# Shaping a minibinder against a 3-hydroxyacyl-CoA dehydrogenase

The target is a protein from a Microbacteriaceae bacterium, annotated as a 3-hydroxyacyl-CoA dehydrogenase; the sequence used may be just one domain.

Target sequence: MEPNFKSSQGKTSKRRVNSPIESDDYFGNQWSDTGDLGDPKPVLAFLAQAIIETLAGVRDIDQSSRWLSDSVYQQLRQRSLASKRALLDKNRASMRPNLVIGKISSFSPRDGVVEGVVIVHNRDRARAVAIRLEGYNGRWRAKSVAVL

The site lies mainly on beta strands, where hydrophobic side chains are bordered by charged ones. A 94-residue minibinder meets it with helices 2 and 4 and nearby loops.

Starting binder sequence: MSLEEEFAEALEEDDDDYPHSDFAKFVRYLTKLKKLLIRRAKSQQNGESPETILEKAEEILEELLKPKHRADPEGYDPRSFLKDIKKDVSEILA

Backbone model:
């Protein structure tokens, strides 16, 4: 005879809910952006636009850095510097692309992970940006990015 | 090494966390193919003209477009990607 396990019984007695919890908090994604990761789609939209602008040489990568893993940040920084050097070699100023965010697809293969694709329109061309977001310290961070 | 073999190796190196969204995976595969095509065009490897490189890319893309690789968002045509890559590669070689 042994106390197999237990049973997670210790959680029933602590239902003393403070009044600050809104009545709808029980459904998830409700009370704390600081404790929860929040809706990934606004982050995907921002990153897709910021990344394309960074690669065109017209946006400072540091504006996005808090949303990027170190490896993604370094990759994009290198590509941005190369783009800026190429423009200087051709005596051309950076031109800000006219981007319109299109459809945003997202799929969560598991908790804390989102695989998104953002379609970004630029005049007569549609590009796709695939972004893997992972939760870290209560924030979404892009762990991997692919830009068509 | 052939473009097909190099592409297959690139896919094996990165994907260790299945399942992924089919559309996200498709976009990532196309991005890898684009990088390889640009690299080959810049290197001007012996025996590979730009036209030959692009023909091989079309064969690889056709495999990626078989039923398992359906694009998800309406309005994005995966074949337009190939047109854009061909244009980019041609500009590098000009």
């Amino acid at each position: 005879m042994e106390p197999n396990f237990k049973s997670s019984q210790g959680k029933t007695s602590k239902r003393r809910v403070n009044s600050p919890i809104e009545s709808d908090d029980y459904f998830g994604n409700q009370w704390s952006d600081t404790g929860d990761l929040g809706d990934p789609k606004p982050v995907l939209a921002f990153l897709a636009q910021a990344i394309i602008e960074t690669l065109a040489g017209v946006r400072d990568i540091d504006q996005s850095s808090r949303w990027l893993s170190d490896s993604v940040y370094q990759q994009l920084r290198q590509r941005s510097l190369a783009s800026k050097r190429a423009l200087l070699d051709k005596n051309r100023a950076s031109m800000r692309p006219n981007l319109v965010i299109g459809k945003i697809s997202s799929f969560s293969p598991r908790d804390g992970v989102v695989e998104g694709v953002v379609i970004v329109h630029n005049r007569d061309r549609a590009r796709a940006v695939a972004i893997r977001l992972e939760g870290y310290n209560g924030r979404w961070r892009a762990k991997s990015v692919a830009v068509l | 090494m052939s473009l097909e073999e190099e592409f297959a190796e690139a896919l094996e190196e990165d994907d260790d966390d299945y399942p992924h969204s089919d559309f996200a995976k498709f976009v990532r595969y196309l991005t890898k193919l684009k990088k390889l095509l640009i690299r080959r065009a810049k290197s001007q490897q012996n025996g590979e003209s730009p036209e030959t490189i692009l023909e091989k890319a079309e064969e690889i893309l056709e495999e990626l477009l078989k039923p398992k690789h359906r694009a998800d968002p309406e309005g994005y045509d995966p074949r337009s990607f190939l047109k854009d890559i061909k244009k980019d590669v041609s500009e590098i070689l000009a």

All structures and binding effects described here are computed, and none is measured. Each candidate mutates the working design, meaning the best binder so far, and is compared with it.

## The start of helix 2

The first candidate changes Phe23 to Pro, and the prediction is that binding goes up. Phe23 packs against the target's Val117 and Ile119, whereas proline only grazes Val117. Elsewhere, the binder's His20 loses a hydrogen bond, but its Val27, Pro73 and Tyr76 gain packing on the target's Ala146, Val117 and Leu148, respectively. The smaller residue may let its neighbours settle onto the strands, and proline often suits a helix's first turn. Pro23 enters the working design.

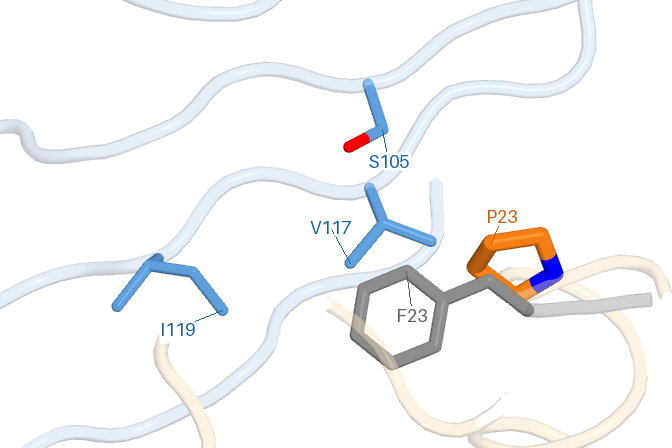
Phe23 to Pro beside target Ser105, Val117 and Ile119, with the old side chain gray, the new one orange and target residues blue. Only one of the repeated predictions is pictured each time, with dashes for its possible hydrogen bonds; only those that persist from model to model count as bonds in the text.

## Helix 4 and the flanking loops

Changing Lys87 to Arg leaves predicted binding about as it was. The lysine in helix 4 has no lasting target contact, and arginine brings its positive charge near the target's Arg125, offering no evident advantage. Lys87 stays.

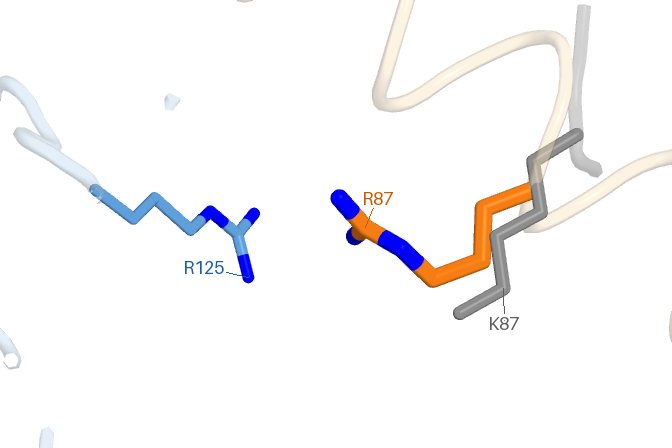
Lys87 to Arg, with target Arg125.

The computed effect of Tyr18 to Val is strongly negative. This loop tyrosine makes no consistent contact with the target, yet the valine variant has no reliable docked position. The contacts do not explain the loss, and the mutation is dropped.

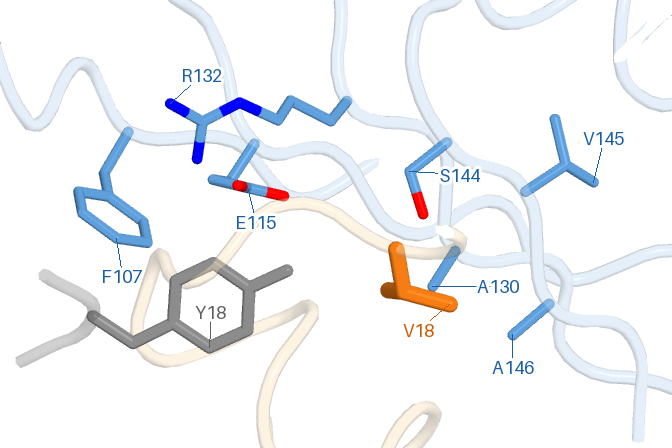
Tyr18 to Val overlaid on the earlier pose, with target residues including Phe107, Glu115 and Arg132.

The Glu74 to Asp variant is predicted to be a far worse binder than the working design. From its loop, Glu74 forms a salt bridge with the target's Lys103; with aspartate, the binder cannot be placed confidently. The charge is unchanged, so the shorter reach may be responsible. Glu74 is retained.

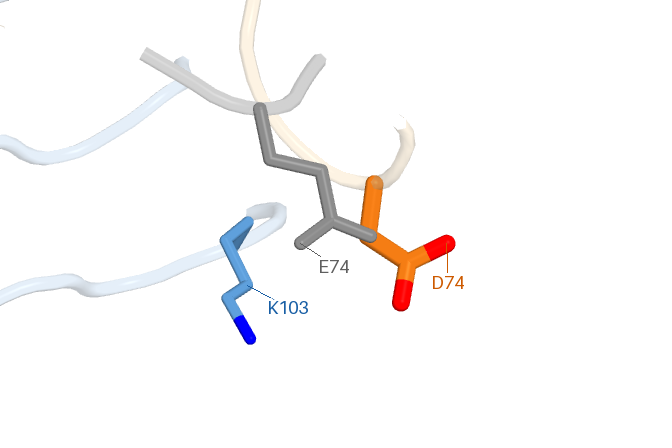
Glu74 to Asp overlaid on the earlier pose, with target Lys103.

With Tyr18 to Gln, predicted affinity is severely compromised. Again no dependable pose emerges. Since neither a branched hydrophobic residue nor a flexible polar one substitutes, the aromatic ring may help organize the binder's loop. Tyr18 remains.

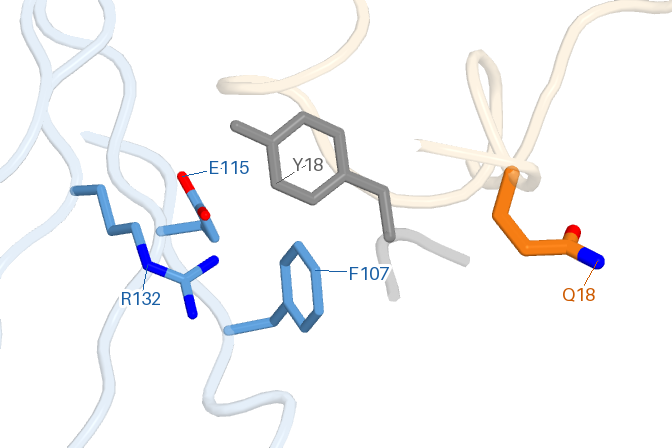
Tyr18 to Gln overlaid on the earlier pose, with target Phe107, Glu115 and Arg132.

## Helix 2 and its surroundings

For Arg28 to Lys, Leu30 to Phe and Glu74 to Asp together, the forecast is that binding goes sharply down. The binder adopts a different pose. Arg28's links to the target's Glu115, Ala130 and Ser144 disappear, as does Leu30's packing on target Leu148. Asp74 makes a backbone hydrogen bond to target Gln75 in place of the Lys103 salt bridge. Asp74 is damaging even alone, so the other mutations cannot be judged separately. None is kept.

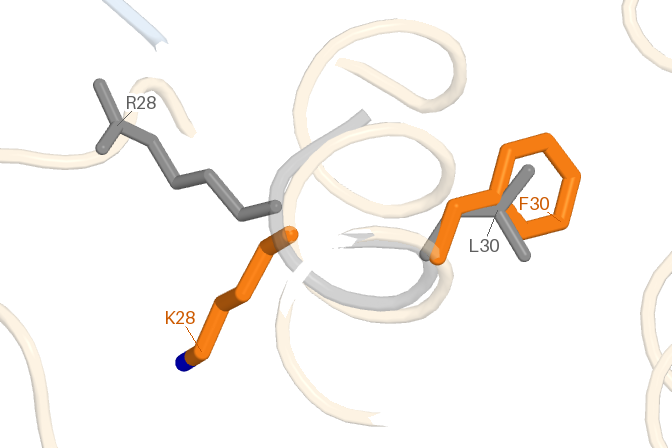
Arg28 to Lys and Leu30 to Phe, with the old binder overlaid on the new pose and no target residue near enough to draw.

Changing Ala24 to Phe boosts predicted binding. Alanine only skims the strands, while phenylalanine packs against the target's Glu115, Val117, Ala130, Ile131 and Arg132. The ring probably fills vacant space, covering hydrophobic residues and the nonpolar stems of charged ones. This apparently outweighs the loss of the salt bridge from binder Arg28 to target Glu115. Phe24 joins the working design.

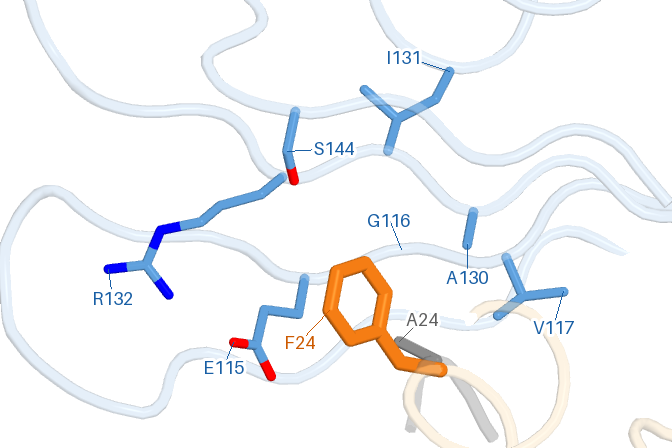
Ala24 to Phe, with target residues including Glu115, Val117, Ala130, Ile131 and Arg132.

## Around the target's Leu148

The modelled effect of Phe81 to Val is negative. Both residues pack from helix 4 onto the target's Leu148, but valine offers less surface. Binder Tyr76 gains contact with target Ala126, while Val27 and Glu74 lose packing on target Ala146 and Lys103. The large ring may help seat the surrounding interface, and it stays.

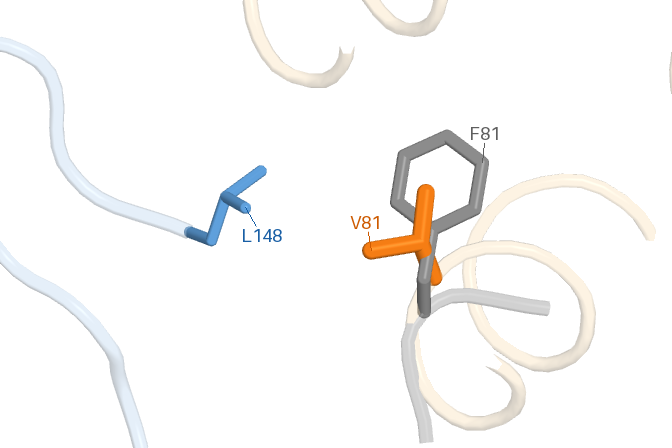
Phe81 to Val, with target Leu148.

The Leu30 to Ile variant is expected to bind less well than the working design. Either side chain packs on the target's Leu148, so the contacts give no clear cause. Isoleucine branches closer to the backbone and may fit helix 2 less comfortably. Leu30 is kept.

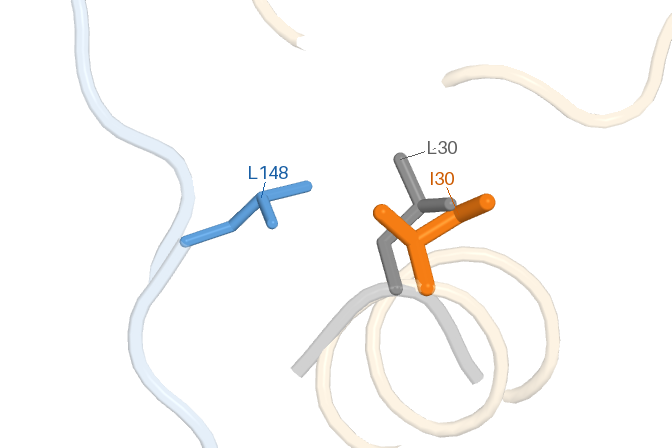
Leu30 to Ile, with target Leu148.

## The borders of the hydrophobic patch

With Asp84 to Ser, predicted affinity is reduced. Asp84 forms a salt bridge from helix 4 to the target's Arg125, which the neutral serine hardly reaches. Losing that charge pair is the likely cost, and Asp84 remains.

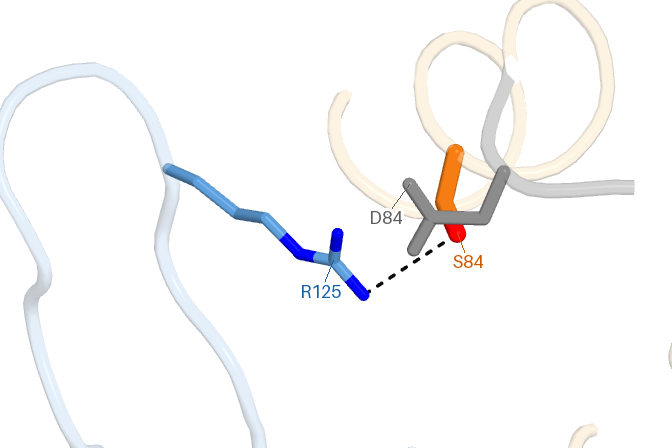
Asp84 to Ser, with target Arg125.

For Glu74 to Arg, the prediction is a steep fall in binding. Arginine still packs against the target's Lys103 but cannot form a salt bridge with it. The pose shifts, and the binder's Val27, Pro73 and Tyr76 each lose some packing. Together with the aspartate result, this suggests that position 74 needs both length and negative charge. The mutation is discarded.

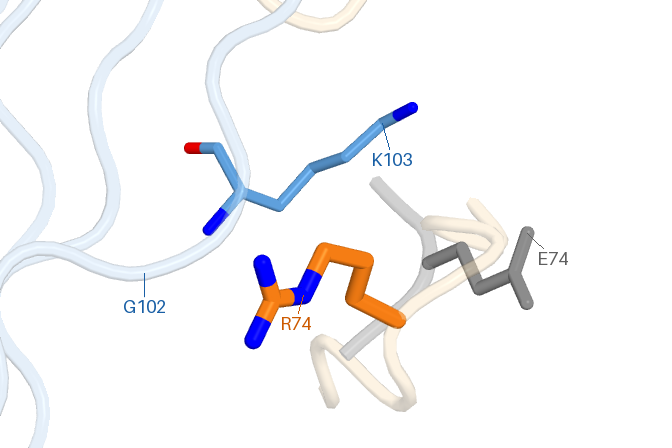
Glu74 to Arg, with target Gly102 and Lys103 and the old binder overlaid on the new pose.

Changing Phe81 to Thr reduces predicted binding. The small, polar threonine scarcely meets the target's Leu148. New contacts from the binder's Tyr18 and His20 evidently do not compensate. As with valine, lost hydrophobic bulk is a plausible cause, and Phe81 stays.

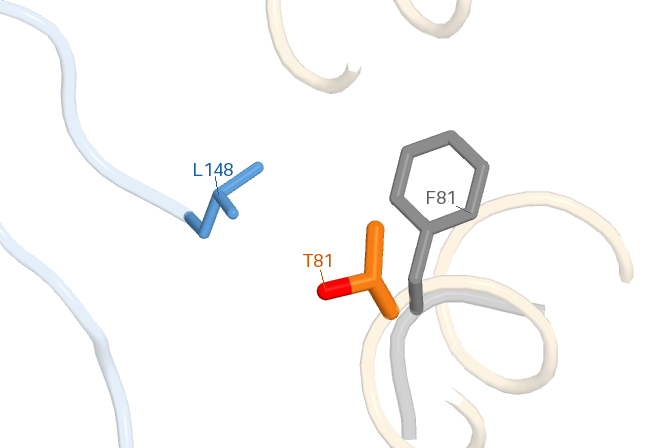
Phe81 to Thr, with target Leu148.

## Helix 2 and the loops across the strands

The computed effect of combining Phe24 to Glu, Leu30 to Ile and Tyr76 to Glu is strongly negative. The binder docks differently. Glu24 trades the ring's broad packing for contact with target Ile119, and Ile30 has no stable partner. Tyr76 lies on the target's Arg127, Ala128 and Leu148, whereas Glu76 pairs with target Arg79, packs on Ala146 and Val147, and hydrogen bonds to the latter's backbone. Replacing aromatic rings with charges probably suits the hydrophobic patch poorly, although blame cannot be apportioned. All three are set aside.

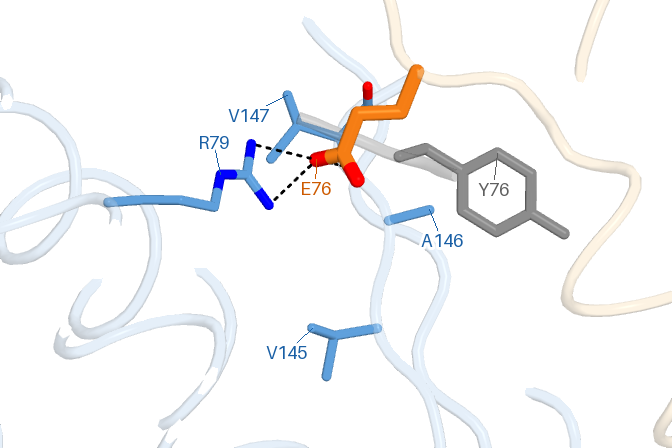
Tyr76 to Glu, with target Arg79, Val145, Ala146 and Val147 and the old binder overlaid on the new pose.

The candidate with His20 to Ser, Phe26 to Leu and Lys35 to Glu is predicted to be a better binder than the working design. Ser20 hydrogen bonds to the target's Glu115, where His20 has no persistent contact. Leu26 gives up a marginal touch on target Leu148, and neither residue at position 35 steadily engages the target.

The pose shifts: binder Tyr18 now packs on target Arg110, and binder Ser21 packs on target Phe107 and makes a backbone hydrogen bond to Glu115. Val27, Pro73 and Tyr76 of the binder lose some packing. A better seated loop may explain the gain, but no single mutation can be credited. All three carry forward.

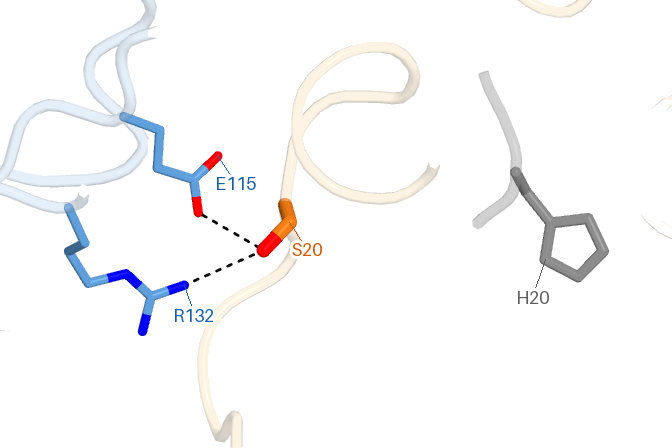
His20 to Ser, with target Glu115 and Arg132 and the old binder overlaid on the new pose.

## The charged rim

When Asp84 to Ser is made in this new working design, predicted affinity is severely compromised. Asp84 now holds the target's Arg125 through packing, a backbone hydrogen bond and a salt bridge. Serine only brushes it, and binder Asp88 loses its own bridge to that arginine. This wider disruption may explain why the same mutation costs more here. Asp84 is retained.

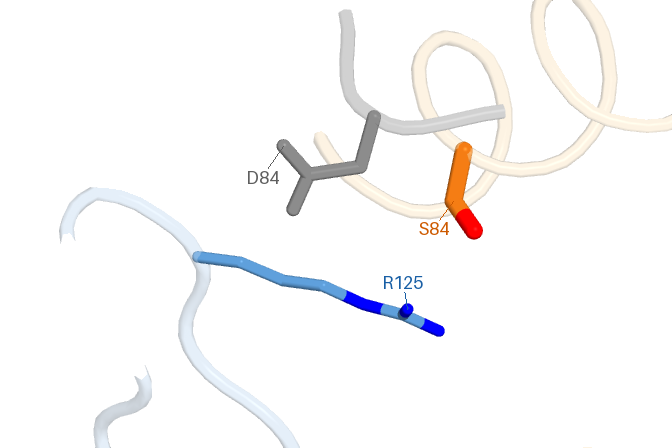
Asp84 to Ser, with target Arg125.

For Asp16 to Pro, Gly75 to Asp and Lys87 to Arg together, binding is predicted to go down. Pro16 forfeits a salt bridge to the target's Arg132, though it also removes a negative charge near target Glu115. Asp75 hydrogen bonds to the backbone of target Lys103, replacing glycine's faint contacts, and Arg87 again puts like charge near target Arg125. Binder Ser21 loses its bond to Glu115. Loosening that loop may matter, but the effects cannot be separated, and none of the mutations is kept.

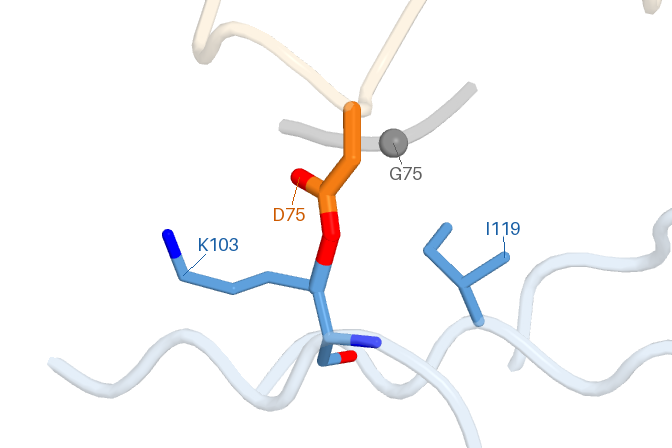
Gly75 to Asp, with target Lys103 and Ile119.

## The resulting design

The best design carries Phe23 to Pro, Ala24 to Phe, His20 to Ser, Phe26 to Leu and Lys35 to Glu. It is predicted to bind far better than the starting design, with a confidently modelled interface.

Final binder sequence: MSLEEEFAEALEEDDDDYPSSDPFKLVRYLTKLKELLIRRAKSQQNGESPETILEKAEEILEELLKPKHRADPEGYDPRSFLKDIKKDVSEILA

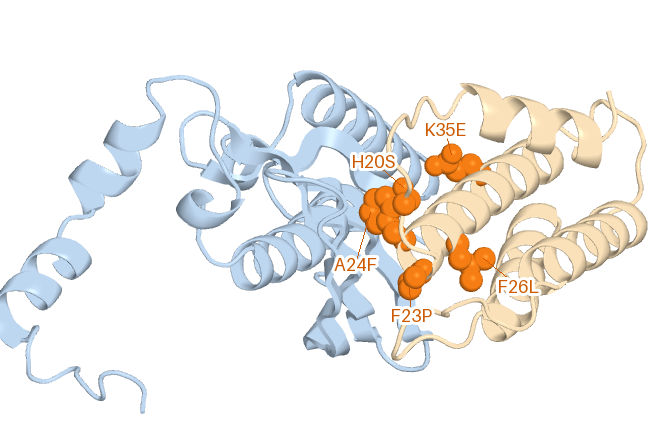
The final complex, with the target pale blue, the binder pale orange and side chains that differ from the start as orange spheres.

## What this target wants from a binder

The predictions favor close hydrophobic packing across the strands. An aromatic ring at binder position 24 covers the target's Val117 and Ala130, with proline preferred to phenylalanine at 23. The binder's Val27, Leu30, Tyr76 and Phe81 surround target Leu148.

At the rim, they favor acidic side chains facing the target's basic ones: Glu74 against Lys103, and Asp84, supported by Asp88, against Arg125. In the loop before helix 2, tyrosine is preferred at 18. The binder's Asp16 pairs with target Arg132, and Ser20 and Ser21 bond to target Glu115, although their individual contributions are untested.

The computed results argue against shortening Glu74 or reversing its charge, neutralizing Asp84, shrinking Phe81, putting isoleucine at 30, or replacing Tyr18 merely because it shows no steady contact.